The target is a glutathione peroxidase from Rhabditida, or possibly one domain of it: MSQSFYEFKVKDANGKDVSLGEKYKGQVVIVVNVASKCGLTPVNYTQLKEILDQYKDRGLAIAAFPCNQFADQILYIKCLEQEPDCSADIEEFVKKEYSLEPDLYAKIEVNGDGADPLWKWLRKQKSKGDSVKWNFTKFLISRRGEIINRYGPTVEPKSFIADIEKALAKPSKL

The starting design is an 81-residue minibinder: GLSYKERAQLVIAEAKANAKGKALDAYKFEVEKIINDFMHEAHAKREAGEMSEADRKAYKADADEMYDDLDDFRKYIEKNR

A model of the two together, with the target as the first chain:
Amino acid sequence: MSQSFYEFKVKDANGKDVSLGEKYKGQVVIVVNVASKCGLTPVNYTQLKEILDQYKDRGLAIAAFPCNQFADQILYIKCLEQEPDCSADIEEFVKKEYSLEPDLYAKIEVNGDGADPLWKWLRKQKSKGDSVKWNFTKFLISRRGEIINRYGPTVEPKSFIADIEKALAKPSKL
Amino acid sequence: GLSYKERAQLVIAEAKANAKGKALDAYKFEVEKIINDFMHEAHAKREAGEMSEADRKAYKADADEMYDDLDDFRKYIEKNR
């Protein structure tokens, strides 16, 4: 791989292939694995909502990936059966409960041999392939599709606003 | 009594001493439940205004350790299938 975020394709909430380069070129992106019934869910979604409200017009996006590898957090039967509207039900929940509208993608695995290629790549960029440890692990992606940093589950989104602002201040080309 | 971290450590130790194969999965789920309950307690205390800065640091340190312990246990399970 030429080692860019933009070379990956993922499935959106409707099961449609999305090129991350076509979707996100020139934007700063927070990539996060998410859960609906985790003790970390309220603080993460509340703060991500505030951050998105503040920075969306300056080029910030949030790419959220449901993941069932930590405490079996996906409760919708459609996700278990890989139905196309599983992520749509999650999207409705997040919007209703937290007023947050991230770009929500299809359920993936983040660890193991079956892990999504994007998440294998993310893990290698700053942590030598170290496992995703729990829900709400975050990766910050620059306007050029390069990883800036990885933030563990206990790192609250507001704690890395300085990194977000620094990333937003840099142009997509030198 | 025992802290959440100590309980999780005991579940892992019991699993290693007494279980193998598919039986290890039940212990993994128990550790995950302990961690999730801990995080819910931390958030409840935060919402109630009952969390000092020292408390926040202690909760973060315990959570990070339990996440690492669980990750190591998952690797142990994979090696002992």
């Amino acid at each position: 791989m030429s080692q860019s975020f933009y070379e990956f394709k993922v499935k959106d909430a409707n099961g449609k292939d999305v090129s991350l380069g076509e979707k996100y070129k020139g934007q700063v992106v927070i990539v996060v694995n998410v859960a609906s019934k985790c003790g970390l869910t309220p603080v993460n979604y509340t703060q991500l909502k505030e951050i998105l409200d503040q920075y969306k017009d300056r080029g910030l996006a949030i790419a959220a990936f449901p993941c069932n590898q930590f405490a079996d957090q996906i409760l919708y039967i459609k996700c278990l059966e890989q139905e196309p509207d599983c992520s749509a039900d999650i999207e409705e929940f997040v919007k209703k409960e937290y007023s947050l509208e991230p770009d929500l993608y299809a359920k993936i695995e983040v660890n193991g041999d079956g892990a999504d290629p994007l998440w294998k790549w993310l893990r290698k960029q700053k942590s030598k392939g170290d496992s995703v440890k729990w829900n709400f692990t975050k990766f910050l992606i620059s306007r050029r599709g390069e990883i800036i940093n990885r933030y563990g589950p206990t790192v609250e989104p507001k704690s890395f606003i300085a990194d977000i602002e620094k990333a937003l201040a840099k142009p997509s080309k030198l | 009594g025992l802290s959440y971290k100590e309980r999780a450590q005991l579940v892992i130790a019991e699993a290693k001493a007494n279980a193998k194969g598919k039986a290890l999965d039940a212990y993994k789920f128990e550790v995950e439940k302990i961690i999730n309950d801990f995080m819910h307690e931390a958030h409840a205390k935060r919402e109630a205004g009952e969390m000092s800065e020292a408390d926040r640091k202690a909760y973060k340190a315990d959570a990070d350790e339990m996440y690492d312990d669980l990750d190591d246990f998952r690797k142990y399970i994979e090696k002992n299938r």

The site on the target consists mostly of loops. One side is formed by K37, C38 and G39, which lead into the helical residues L40, P42 and V43, with Q69 to A71 nearby. The other includes the stretch from D130 to W134, along with P153, T154 and E156. The binder meets this surface with its second and third helices. All structures and binding effects described here are inferred by computation, and none has been measured.

Each mutant is compared with the baseline, the best design up to that point.

In a word or two, what does M39→L do to binding?

Prediction: Improvement. M39, on the binder's second helix, rests against the target's G39 and L40. Leucine keeps both contacts and adds the target's W134. Its compact, branched side chain probably fits this nonpolar patch better than flexible methionine, enough to outweigh a lost hydrogen bond between the binder's K60 and the target's T154. This mutant becomes the baseline.

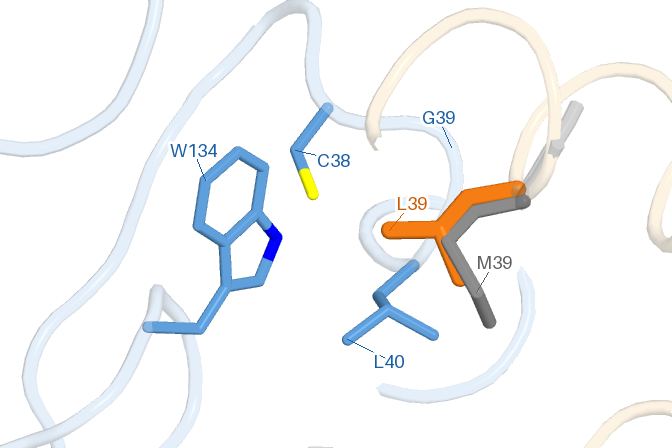
M39→L beside the target's G39, L40 and W134, with the old side chain in gray, the new one in orange and target residues in blue. These views use one predicted model apiece and draw its polar contacts as dashes; the discussion ignores those that don't recur across predictions.

What is the expected affinity change for I77→V?

Prediction: None to speak of. Position 77 is on the binder's third helix, and neither isoleucine nor valine makes lasting contact with the target. Trimming one carbon there seems to matter little, and the baseline keeps I77.

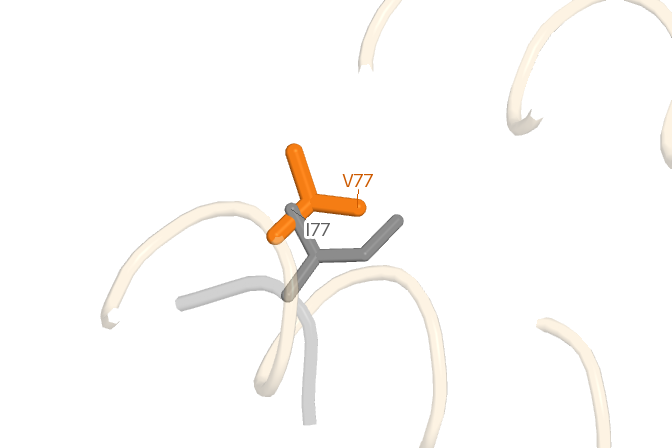
I77→V, with no target residue near enough to be drawn.

Does L39→R reduce binding to the target?

Prediction: Yes, it reduces it sharply. The binder's L39 lies against the target's G39, L40 and W134. With arginine, the modelled complex has no reliable arrangement, so new contacts cannot be described. A long, charged side chain is probably costly to bury in this nonpolar spot. Leucine stays.

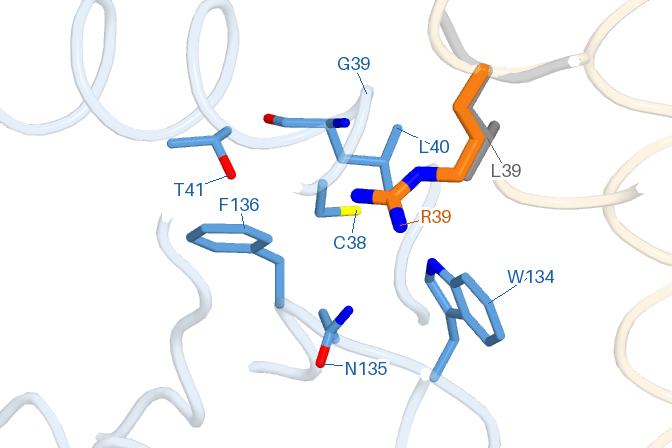
L39→R, with the mutant overlaid on the earlier design's pose, near the target's G39, L40 and W134.

In a word or two, how do H40→R, H43→D and K60→M together affect binding?

Prediction: Improvement. On the binder's second helix, R40 keeps the histidine's hydrogen bond to the backbone of the target's K37 but gives up its contact with G39. D43 sits against the target's P42, as H43 does. On the third helix, K60 only grazes the target's T154, whereas the uncharged M60 settles against it. The binder's R46 loses its salt bridge to the target's E156.

Closer packing at T154 could help, but the swaps arrive together and none can be credited alone. All three enter the baseline.

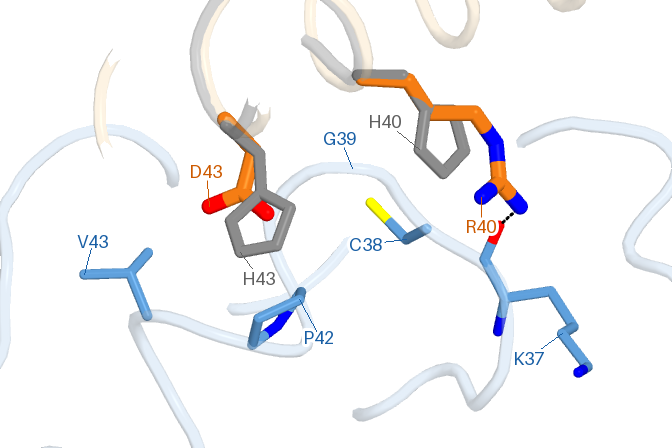
H40→R and H43→D, with the target's K37, G39, P42 and V43.

What affinity change is expected from R40→H combined with M60→N?

Prediction: An increase. Back at binder position 40, histidine holds the hydrogen bond to the target's K37 backbone and recovers the contact with G39. Glycine has no side chain, so a flat ring can lie close to it. The binder's N60 meets the target's T154 much as methionine does, while the binder's Y67 loses touch with that threonine.

The restored histidine may help, as may a smaller, polar residue at 60, but their effects cannot be separated. Both swaps are carried forward.

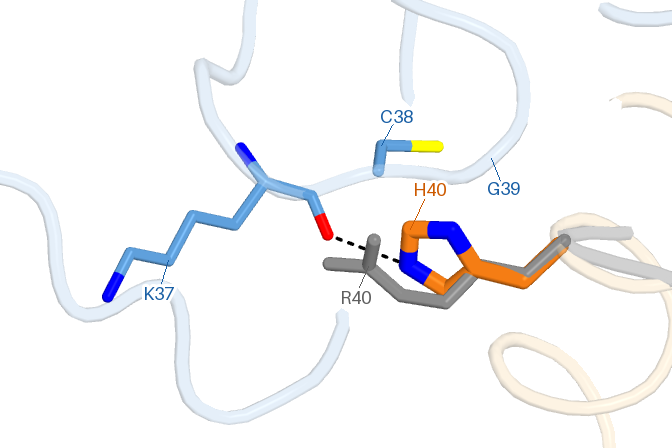
R40→H next to the target's K37, C38 and G39.

Does pairing L39→Y with R74→Y weaken binding?

Prediction: Yes, by a large margin. Tyrosine at binder position 39 still touches the target's G39 and L40 but loses leucine's contact with W134. On the third helix, R74 only skims the target's N111 in this comparison, and Y74 makes similarly faint contact with Q69 and F70. The bulky ring at 39 may fit poorly, with little gained at 74 in return, though this pair alone cannot show which swap is responsible. Neither is kept.

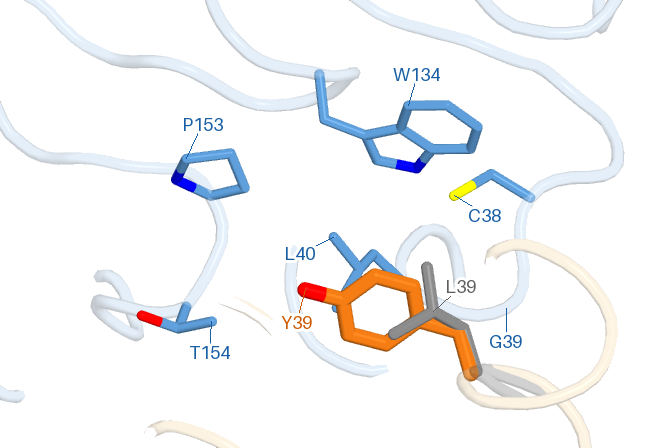
L39→Y among the target's G39, L40, W134 and P153.

In a word or two, what effect does D43→N have on binding?

Prediction: None. Aspartate and asparagine have nearly the same shape, and both rest on the target's P42 from the binder's second helix. Proline offers no charge to pair with, which may be why removing the negative charge makes so little difference. The baseline retains D43.

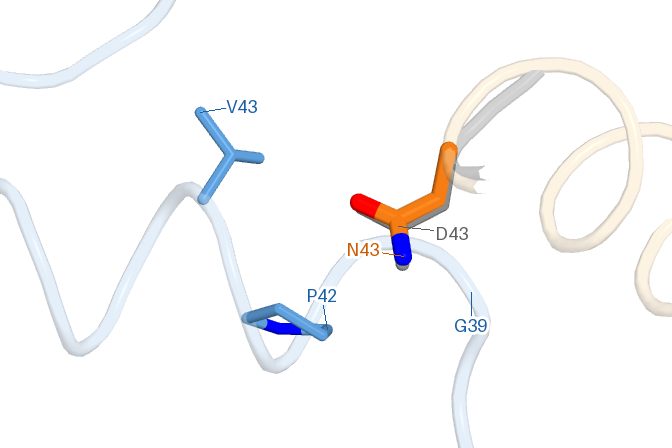
D43→N near the target's G39, P42 and V43.

What is the expected affinity change for N36→F?

Prediction: A decrease. N36, on the binder's second helix, hydrogen-bonds to the target's backbone at K37 and G39. Phenylalanine cannot make those bonds and instead lies against the target's I74, L75 and K78. The binder's F29 also picks up the target's Q73 and I74, and the salt bridge from binder R46 to target E156 returns.

Meanwhile, the binder's L39 comes away from the target's G39 and L40, and the binder's E32 from the target's F70. The large ring appears to shift the helix, trading a close fit on the loop for less useful contacts to one side. N36 stays.

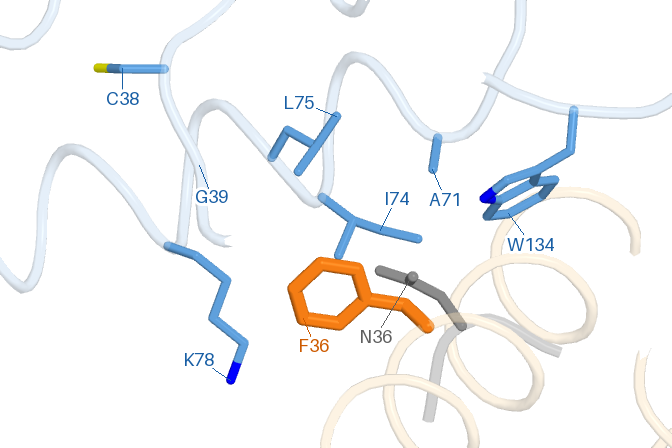
N36→F, with the target's G39, I74, L75, K78 and W134.

Does I35→L reduce binding to the target?

Prediction: No, binding holds. From the binder's second helix, isoleucine and leucine both lean on the target's W134. They are equal in size and both nonpolar, and the tryptophan seems to accept either branching pattern. With no clear gain, I35 remains.

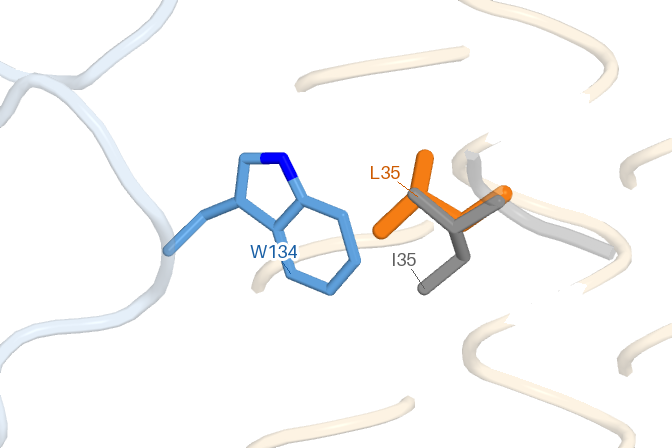
I35→L beside the target's W134.

In a word or two, what does A63→T mean for binding?

Prediction: Steep decline. A63, on the binder's third helix, just brushes the target's T154, and threonine presses more fully against it. Across the interface, however, the binder's H40 loses its hydrogen bond to the target's K37 backbone.

These changes do not fully explain so large a drop. The extra bulk may wedge the binder out of position, and threonine also suits a helix less well than alanine. The baseline keeps A63.

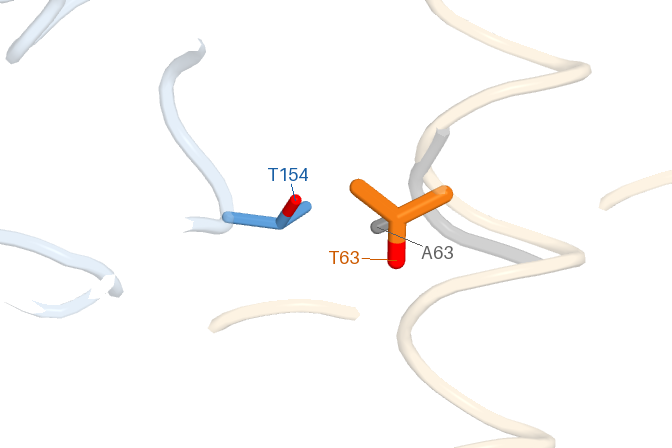
A63→T next to the target's T154.

How is affinity expected to change with Y67→M?

Prediction: It increases. Tyrosine and methionine both reach from the binder's third helix to the target's W134 and P153, so the contacts alone do not explain the gain. A slimmer, more flexible side chain may settle against those two rings more easily, with no hydroxyl group to accommodate. M67 joins the baseline.

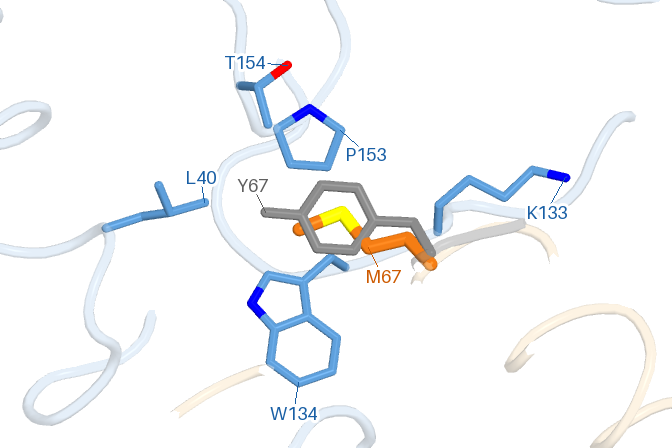
Y67→M among the target's L40, W134, P153 and T154.

Does D71→A weaken binding to the target?

Prediction: No, binding holds. D71, on the binder's third helix, forms a salt bridge with the target's K133 and a hydrogen bond with S131, but it also sits near the like-charged D130. Alanine removes the attractions and the repulsion together, while still touching K133. The binder's R74 leaves the target's F70 and hydrogen-bonds to the backbone of V132. Gains and losses probably cancel, and D71 is retained.

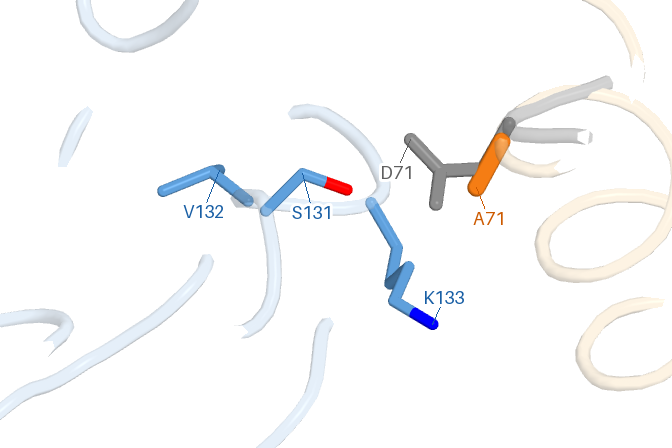
D71→A beside the target's S131, V132 and K133.

In a word or two, what is the effect of E47→L on binding?

Prediction: None. E47, on the binder's second helix, makes only glancing contact with the target's P42, and leucine finds no consistent partner at all. A nonpolar side chain has little to offer where it has nothing to cover. The baseline is unchanged.

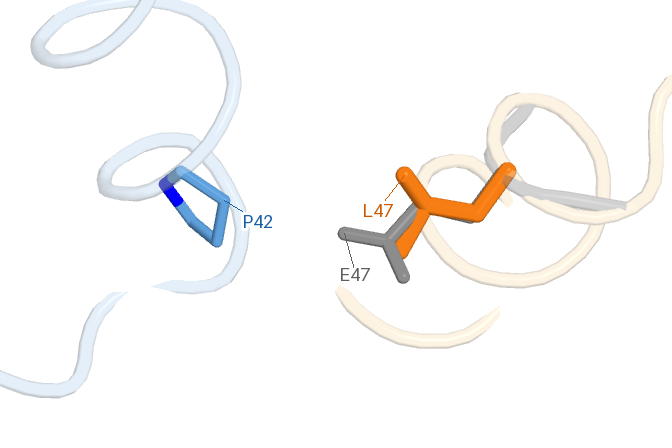
E47→L near the target's P42.

What is the expected affinity change when N36→D, D43→N and E47→A are combined?

Prediction: None to speak of. All three are on the binder's second helix. Aspartate at 36 lacks asparagine's hydrogen-bond donor, so it loses the bond to the target's G39 backbone and only grazes K37, C38, G39, A71 and W134. The binder's N43 touches the target's G39 as well as P42, while A47 gives up the faint contact with P42. The binder's H40 gains the target's C38, and its R46 pairs with the target's E156 again.

These additions may offset the lost bond. The result also suggests that phenylalanine's trouble at 36 comes partly from its bulk, since this mutant loses the bond without a predicted penalty. None of the swaps is adopted.

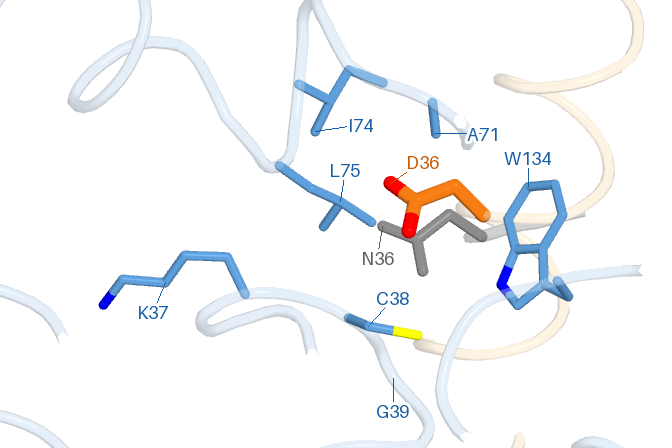
N36→D, with the target's K37, C38, G39, A71 and W134.

Does L39→Y on its own reduce binding to the target?

Prediction: Yes, it reduces it. Here the binder's Y39 touches the same target residues as leucine does: G39, L40 and W134. The binder's M67 gains contact with the target's K133, while its D64 no longer rests on T154. Tyrosine reaches the same neighbors, but its larger, rigid ring probably disturbs the fit around them.

The drop is smaller than with R74→Y alongside, although the baseline has since acquired M67, so the difference cannot be assigned to position 74. Leucine stays.

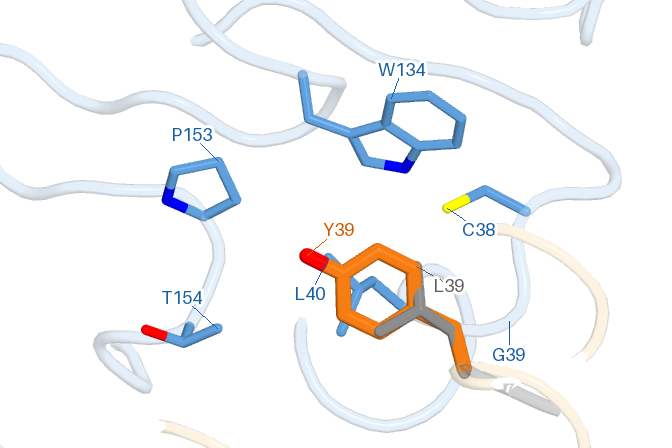
L39→Y, with the target's G39, L40, W134 and T154.

The best design overall carries M39→L, H43→D, K60→N and Y67→M relative to the start. It is predicted to bind far better than the starting design, and its interface is modelled with confidence.

Its sequence is: GLSYKERAQLVIAEAKANAKGKALDAYKFEVEKIINDFLHEADAKREAGEMSEADRKAYNADADEMMDDLDDFRKYIEKNR

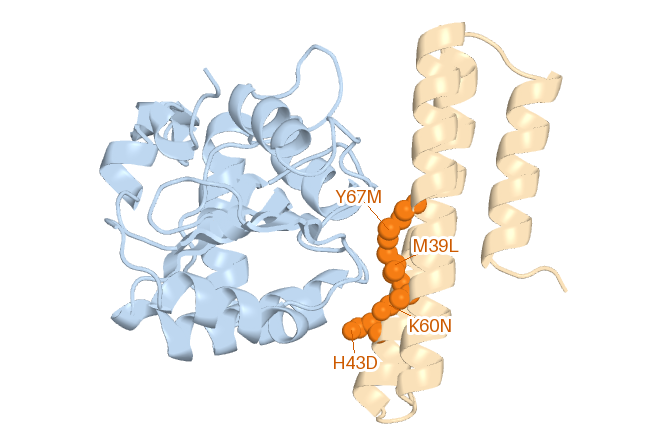
The whole final complex, with the target in pale blue, the binder in pale orange and the side chains that differ from the start as orange spheres.

What does this target want from a binder?

The predictions favor medium-sized nonpolar side chains around the target's W134, which the binder surrounds with I35, L39, M67 and L70, joined by E32. Leucine is the best of the residues tried at 39, methionine is preferred to tyrosine at 67, and either isoleucine or leucine serves at 35.

Along the target's K37 to G39 loop, they favor modest polar side chains that can bond to the backbone, as the binder's N36 and H40 do, with aspartate or asparagine at binder position 43 against the target's P42. At the target's T154, the favored arrangement is binder N60 and a hydrogen-bonding D64, with a small alanine at 63. The binder's D68 and D71 pair with the target's K133, though the charge at 71 appears dispensable, and the swaps tried at binder positions 47 and 77 offer no gain.

The changes to avoid, by these predictions, are arginine or tyrosine at binder position 39, phenylalanine at 36 and threonine at 63, each of which puts a charge or extra bulk where the fit already seems close.